Changing a nanobody against a DUF2155 domain protein

The target is a DUF2155 domain-containing protein from Rhodobacterales, and the sequence used here may be just one domain of it.

Target sequence: MIRAAAVFSLSALIGTAVSAQDYVSADGAMMRGLDKVNGETQDLDIATGGSAIFGDLRVRLGGCRYPADNPSGEAFAFVTIEKVPSQEQVFEGWMMASAPALNALDHPRYDVWALRCKTPAAE

The binder is a nanobody with this starting sequence: QLQLVESGGGLVQAGGSMRLSCAASRNISSFIVGWHRQAPGKQRELVAKISSKGTKYADSVKGRFTISRDNTKNTVYLQMNSLKVEDTAVYYCAALDQSEIALYWGQGTQVTVSS

Here is the predicted structure of the unmutated complex.
């Protein structure tokens, strides 16, 4: 008489979800300008799709994105800068708040850089 | 993903020379690559960068430091000559991928210049 032992194998469902890095698009960015001639700084609060004037420059924000798990520690801001009134473009690209000089405006008088994206929890 | 490993730091006398290396785990020939440094109690600052548009240096190191790269080794170098005590800092390599919008940092290498 052979007893068949039913071996109940608990098969673990091996599911590996490969997640892309979670970036969040913000409604704006905080940026800073420096006038190297007089040493004055100005914070620029720019809505996404908006702009601000700093010196003879118009600073346009095309978008700001931040990692969902580190919203205050990093920001990628797409920035276009032009001279006023000529509208000559002098910068276009992604600025990084953690390394602002890597892709920076090259201007003899003004520096402009991203500080952070605006986030819903930042109040 | 991309790993960056700095090497070549250490102790050196003022007036001496040192070469830092930043080895990447894959090709970075299209990236903007920069050496930054951070001295105690100071903010991290860009020292030198290299891209397809050329090189740029901080005024404090111009004429003394040279950034270069060897794409066959996925490595970016910082040659530091005429070292001064104020060059003492942790030196970090950073690489920016503009096409994927990603920024990578190494863990840093200490440079100490003694008088």
């Amino acid at each position: 008489m052979i007893r068949a032992a039913a071996v109940f194998s608990l098969s673990a469902l091996i599911g590996t979800a490969v997640s892309a890095q979670d970036y969040v698009s913000a409604d704006g960015a905080m940026m800073r300008g420096l006038d190297k001639v007089n040493g004055e700084t100005q914070d620029l609060d720019i809505a996404t799709g908006g702009s601000a004037i700093f010196g003879d420059l118009r600073v346009r924000l095309g978008g700001c994105r931040y990692p969902a798990d580190n919203p205050s520690g990093e920001a990628f801001a797409f920035v276009t800068i032009e001279k006023v009134p000529s509208q000559e473009q002098v910068f276009e690209g992604w600025m990084m708040a953690s390394a602002p000089a890597l892709n920076a405006l090259d201007h003899p008088r003004y520096d402009v850089w991203a500080l952070r994206c605006k986030t819903p929890a930042a109040e | 993903q991309l790993q960056l490993v700095e090497s070549g730091g250490g102790l050196v006398q003022a007036g001496g020379s040192m070469r830092l290396s930043c080895a990447a785990s894959r090709n970075i020939s299209s990236f903007i690559v920069g050496w930054h440094r951070q001295a105690p109690g100071k903010q991290r600052e860009l020292v030198a960068k290299i891209s397809s548009k050329g090189t740029k240096y901080a005024d404090s190191v111009k004429g003394r430091f040279t950034i270069s790269r060897d794409n066959t080794k996925n490595t970016v170098y910082l040659q530091m000559n005429s070292l001064k005590v104020e060059d003492t800092a942790v030196y970090y390599c950073a690489a920016l991928d503009q096409s994927e919008i990603a920024l990578y940092w190494g863990q840093g290498t200490q440079v100490t210049v003694s008088s």

The site on the target has two parts: strands carrying R65, F76, W94 and M96, and loops carrying E74, S98, A99, A101, L102, N103, A104 and D106. Residues are numbered sequentially along each chain, without an antibody numbering scheme. None of these binders has been made or tested, so all structures and outcomes are predictions.

At the start, the binder's CDR3 loop covers the strands, with L96 against target M96, I101 against target F76 and W94, and L103 against target F76. In CDR1, I32 rests on target L102 and N103. In CDR2, K49 lies along target L102 and hydrogen-bonds to the backbone of target A101 and L102, while K56 forms a salt bridge with target D106. Framework residues H36, L46 and W105 meet target L102, A101 and A99, respectively.

The first design combines I32L and I101W, replacing the isoleucine on target L102 and N103 and the one on target F76 and W94. It scores far below the start and is set aside. No reliable pose emerges, so there are no new contacts to read. Tryptophan may be too bulky here, though leucine's different branching could also matter.

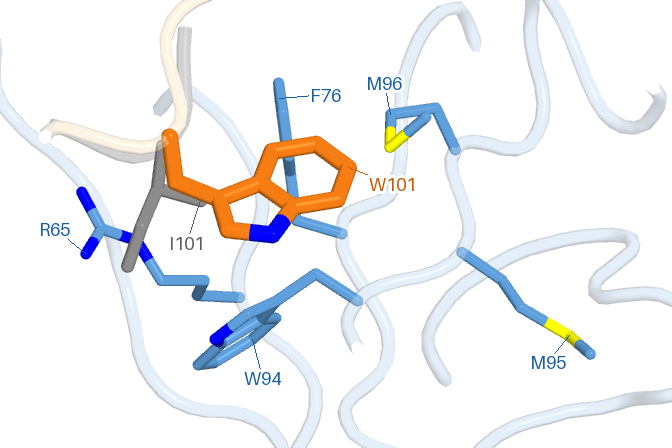
I101W laid onto the starting pose, with the old side chain in gray, the new one in orange, and target R65, F76, W94, M95 and M96 in blue. Here and below, any dashes link polar atoms that lie close in one sampled model; a bond that most other predictions lack is treated as absent in the text.

Again from the start, the next design makes E100R and I101V in CDR3. E100 has no lasting contact with the target, while I101 sits on target F76 and W94. The pair is computed to be favorable and becomes the best design so far. V101 keeps both aromatic partners, and R100 finds no steady partner. Nearby, binder L96 gains contact with target N103, and binder Q98 with target W94. The smaller valine may let the loop settle closer, but the charge reversal could contribute too.

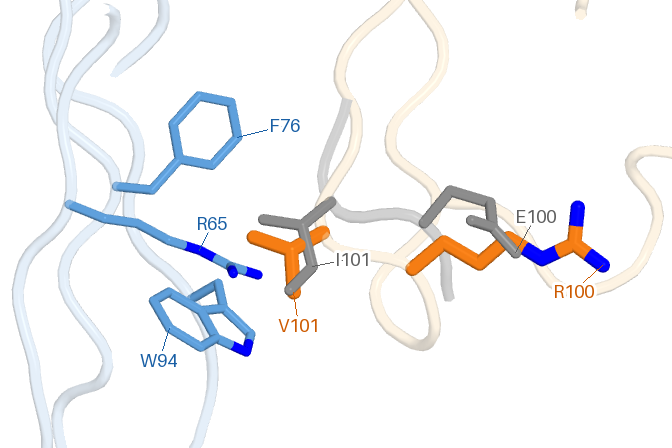
I101V and E100R, shown with target R65, F76 and W94.

On top of these come L96F and S99R, also in CDR3. L96 touches target M96 and N103, and S99 makes no consistent contact. This design outperforms the best design so far by a wide margin in silico, and both changes are carried forward. F96 spans target F76, W94 and M96, although binder Q98 loses its packing and backbone hydrogen bond with target W94. A flat ring plausibly suits this aromatic and sulfur-containing patch better than leucine does. R99 has no steady contact, but its share of the gain cannot be separated out.

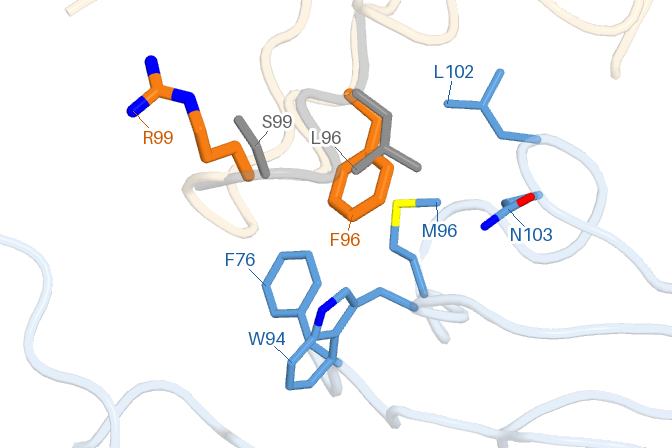
L96F and S99R, shown with target F76, W94, M96, L102 and N103.

V33Y and L103G follow. V33, in CDR1, only grazes target L102, whereas L103 now lies against target F76 and M96. The result scores below the best design so far and is dropped. Y33 still only grazes its neighbor, and G103 hardly reaches the strands. Binder H36 gains contact with target L102, and binder F96 and Q98 with target N103, but these gains probably cannot make up for the missing leucine side chain.

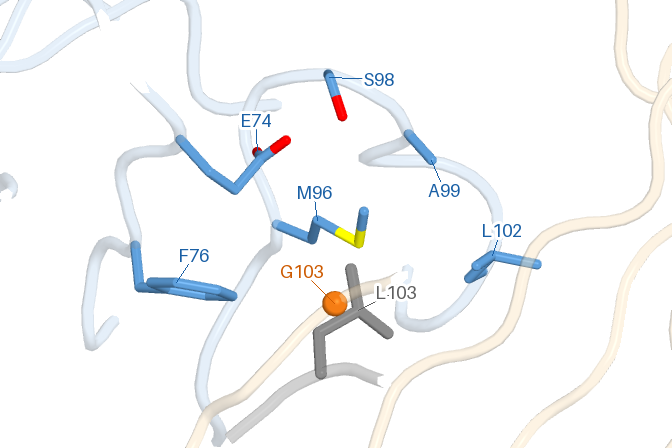
L103G, shown with target E74, F76, M96, S98, A99 and L102.

Another design pairs F96N with R100A, replacing the ring on target F76, W94 and M96 and an arginine with no regular partner. It is computed to be unfavorable, so neither change is kept. N96 holds on to target M96 alone, while binder Q98 recovers its contacts with target W94 and hydrogen-bonds to target N103. A small polar amide is likely a poor cover for this hydrophobic patch.

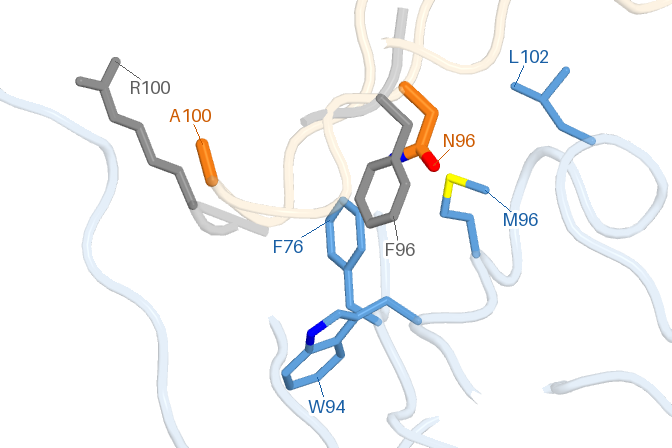
F96N and R100A, shown with target F76, W94, M96 and L102.

Next are G34M, at a CDR1 glycine that just brushes target L102, and V101W, at the valine on target F76 and W94. In silico, the design greatly underperforms the best design so far, and it cannot be placed on the target with confidence. Both changes add considerable volume, so crowding at either position is a reasonable guess.

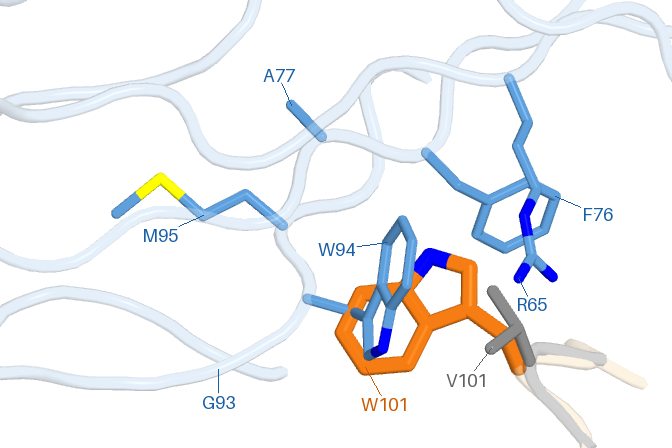
V101W laid onto the earlier pose, with target R65, F76, A77, G93, W94 and M95.

V33W and K56Y alter the valine at the edge of target L102 and the lysine paired with target D106. Together they score far below the best design so far. W33 makes no more contact than valine does, and Y56 has no stable partner. Losing the salt bridge is the most visible explanation, since tyrosine offers aspartate no positive charge, though the tryptophan could also disturb the binder itself.

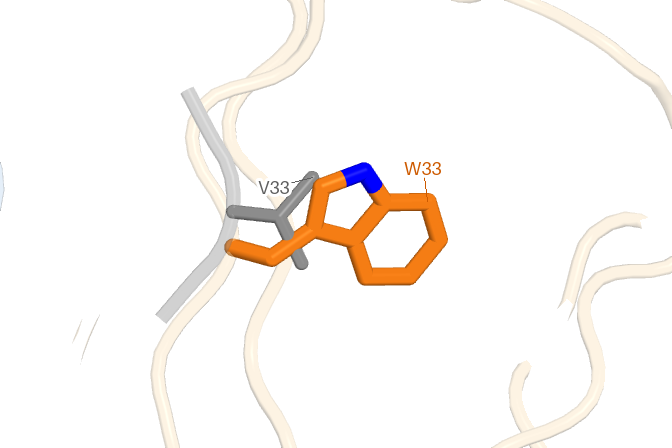
V33W, with no target residue close enough to be drawn.

The following design carries G34F and R100Y. G34 lightly touches target L102, and R100 has no persistent contact. The combination is computed to be strongly unfavorable and yields no trustworthy pose. One possibility is that glycine leaves room for the target loop, and a phenyl ring takes that room away.

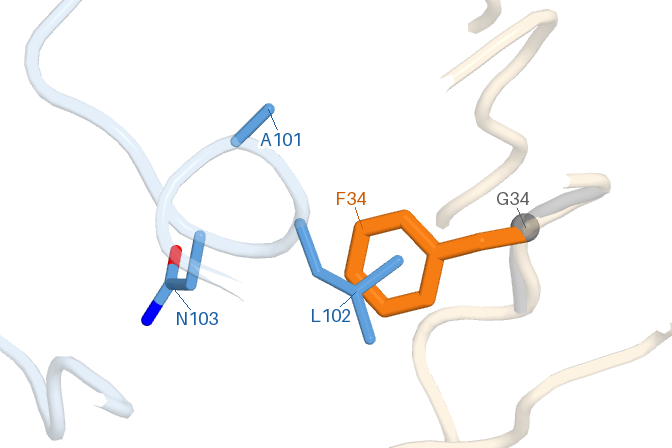
G34F laid onto the earlier pose, with target A101, L102 and N103.

I32M and F96M put methionine in place of the isoleucine on target L102 and N103 and the phenylalanine on target F76, W94 and M96. This design scores far below the best design so far, and its placement is uncertain. Methionine is hydrophobic but flexible, which suggests that one or both positions need a particular shape as well as a nonpolar surface.

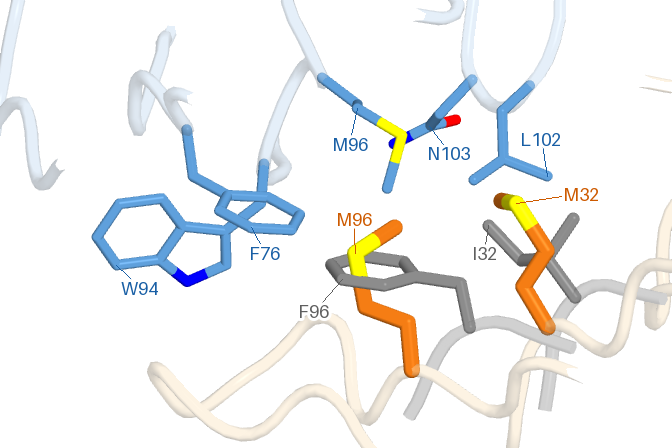
F96M and I32M, shown with target F76, W94, M96, L102 and N103.

K49F comes with Q98N. K49 lies along target L102 and hydrogen-bonds to the backbone of target A101 and L102, while Q98 only skims target W94 and N103. The pair underperforms heavily in silico, with no dependable pose to inspect. A phenylalanine side chain cannot donate lysine's hydrogen bonds, which is a likely cost, although shortening residue 98 may add to it.

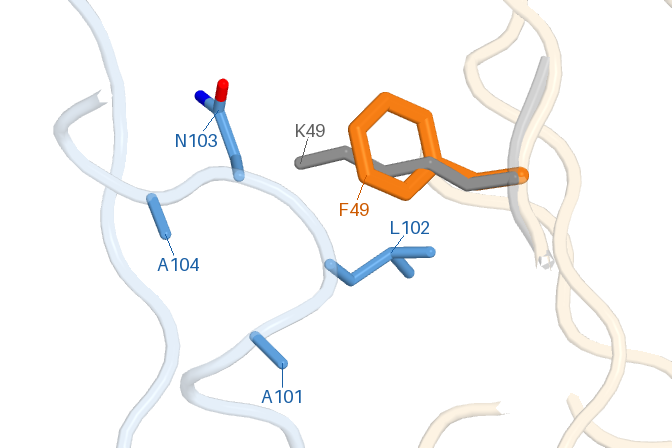
K49F laid onto the earlier pose, with target A101, L102, N103 and A104.

In the design with F31L and Q98F, the old CDR1 phenylalanine has no steady contact, and the old glutamine is at the fringe of target W94 and N103. It scores below the best design so far. L31 finds no regular partner, and F98 only brushes target W94. These small differences in contact do not explain the result.

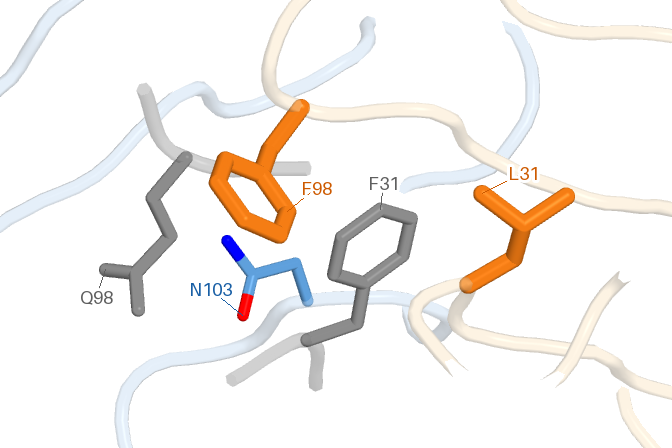
Q98F and F31L, shown with target N103.

G34N and V101Y revisit the glycine beside target L102 and the valine on target F76 and W94. The changes are computed to be highly unfavorable, and the binder adopts a different pose. Y101 lies against target G62, G63 and F78 and hydrogen-bonds to the G62 backbone, while its own backbone bonds to target R65. N34 just reaches target W94 and N103. The larger side chains may not fit the earlier arrangement, and new hydrogen bonds evidently do not guarantee better predicted binding.

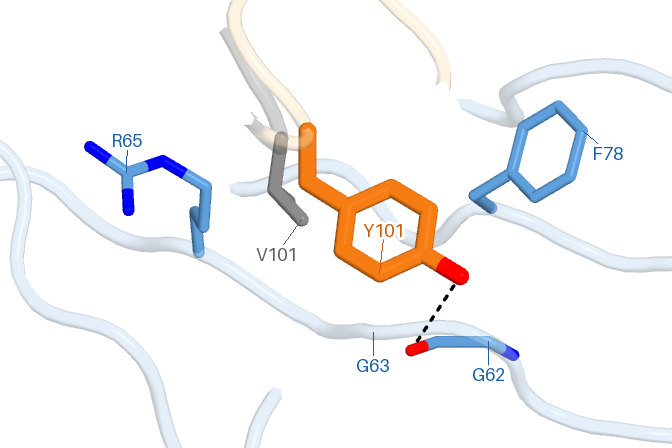
V101Y with the old binder laid onto the new pose, beside target G62, G63, R65 and F78.

I32T and K56N bring small polar residues to the positions that meet target L102 and N103 and target D106, respectively. In silico, this underperforms the best design so far. T32 keeps target L102 but loses N103, and N56 makes no lasting contact. Reduced packing and the missing charge pair could each account for the decline.

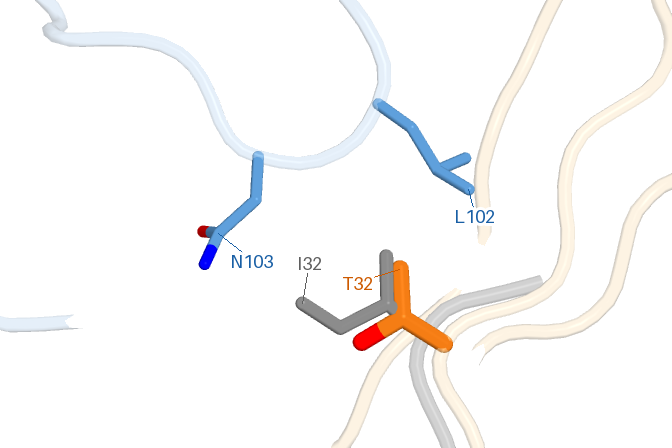
I32T, shown with target L102 and N103.

F96I and V101I both fall over the strands, where F96 covers target F76, W94 and M96 and V101 shares the aromatic pair. The design scores far below the best design so far. I96 touches target M96 and L102 but neither ring, while I101 keeps the rings and adds target R65. Binder H36 gains target L102, and binder Q98 regains its packing and hydrogen bond with target W94. The lost aromatic packing at position 96 probably outweighs these additions.

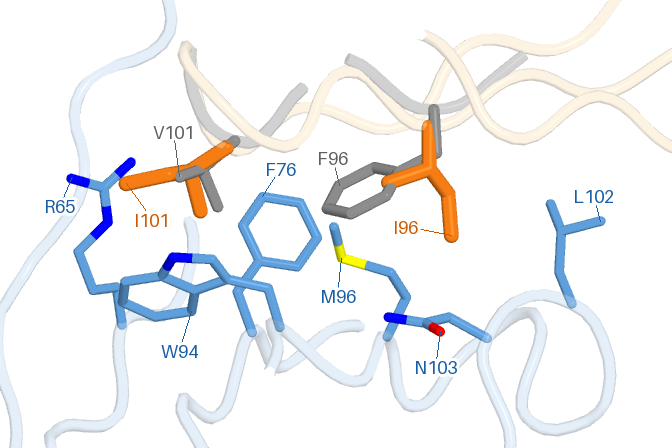
V101I and F96I, shown with target R65, F76, W94, M96, L102 and N103.

I28F and S30T change CDR1 residues that have no sustained contact with the target. The design scores about level with the best design so far, which stays in place. Neither new residue engages the target steadily, which is consistent with the neutral outcome.

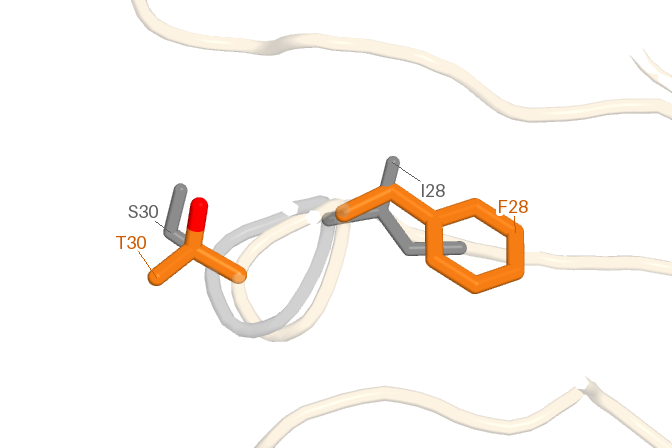
I28F and S30T, with no target residue close enough to be drawn.

F96L and V101L substitute leucine for the ring on target F76, W94 and M96 and for the valine on target F76 and W94. They are computed to be very unfavorable. L96 keeps target F76 and M96 but loses W94. L101 keeps its aromatic partners and extends to target R65 and Y23, with a hydrogen bond from its backbone to Y23, while binder L103 loses its packing on target F76. The loop seems to trade central packing for contacts at the edge.

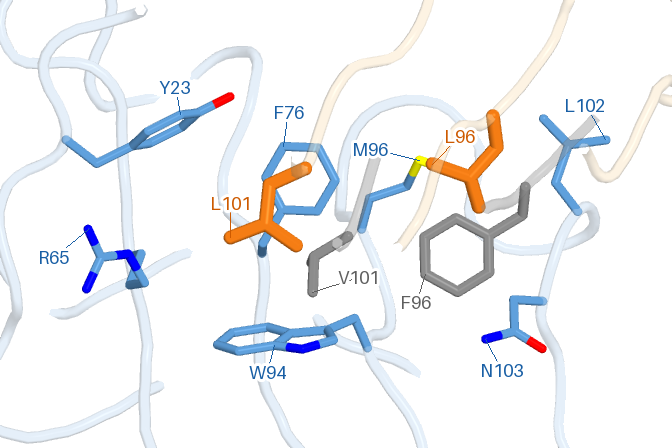
V101L and F96L, shown with target Y23, R65, F76, W94, M96, L102 and N103.

The best design overall is therefore the one carrying L96F, S99R, E100R and I101V. It scores far above the start, and its interface is predicted with confidence.

Final sequence: QLQLVESGGGLVQAGGSMRLSCAASRNISSFIVGWHRQAPGKQRELVAKISSKGTKYADSVKGRFTISRDNTKNTVYLQMNSLKVEDTAVYYCAAFDQRRVALYWGQGTQVTVSS

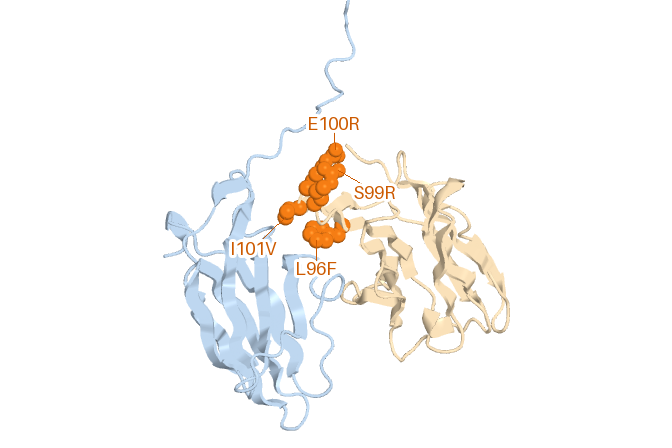
The whole final complex, with the target in pale blue, the binder in pale orange, and the side chains that differ from the start as orange spheres.

Against this target, the predictions favor a CDR3 that covers the patch of target F76, W94 and M96 with phenylalanine at binder position 96, a compact valine at 101 and leucine at 103. For the target's loops, they favor keeping binder I32 on L102 and N103, binder K49 as a hydrogen-bond donor to the backbone, and binder K56 as a positive charge opposite D106. Framework L46 and W105 complete the interface but are never varied. The arginines at binder positions 99 and 100 accompany the gains without steady contacts, so their value is uncertain.

The predictions disfavor designs that replace binder F96 with a nonaromatic residue, enlarge V101 or G34, strip the side chain from L103, swap out I32, or remove either interface lysine. Because every design changes two residues at once, the firmest of these preferences are those that recur with different partners: a ring at 96, a small hydrophobic side chain at 101, and glycine at 34.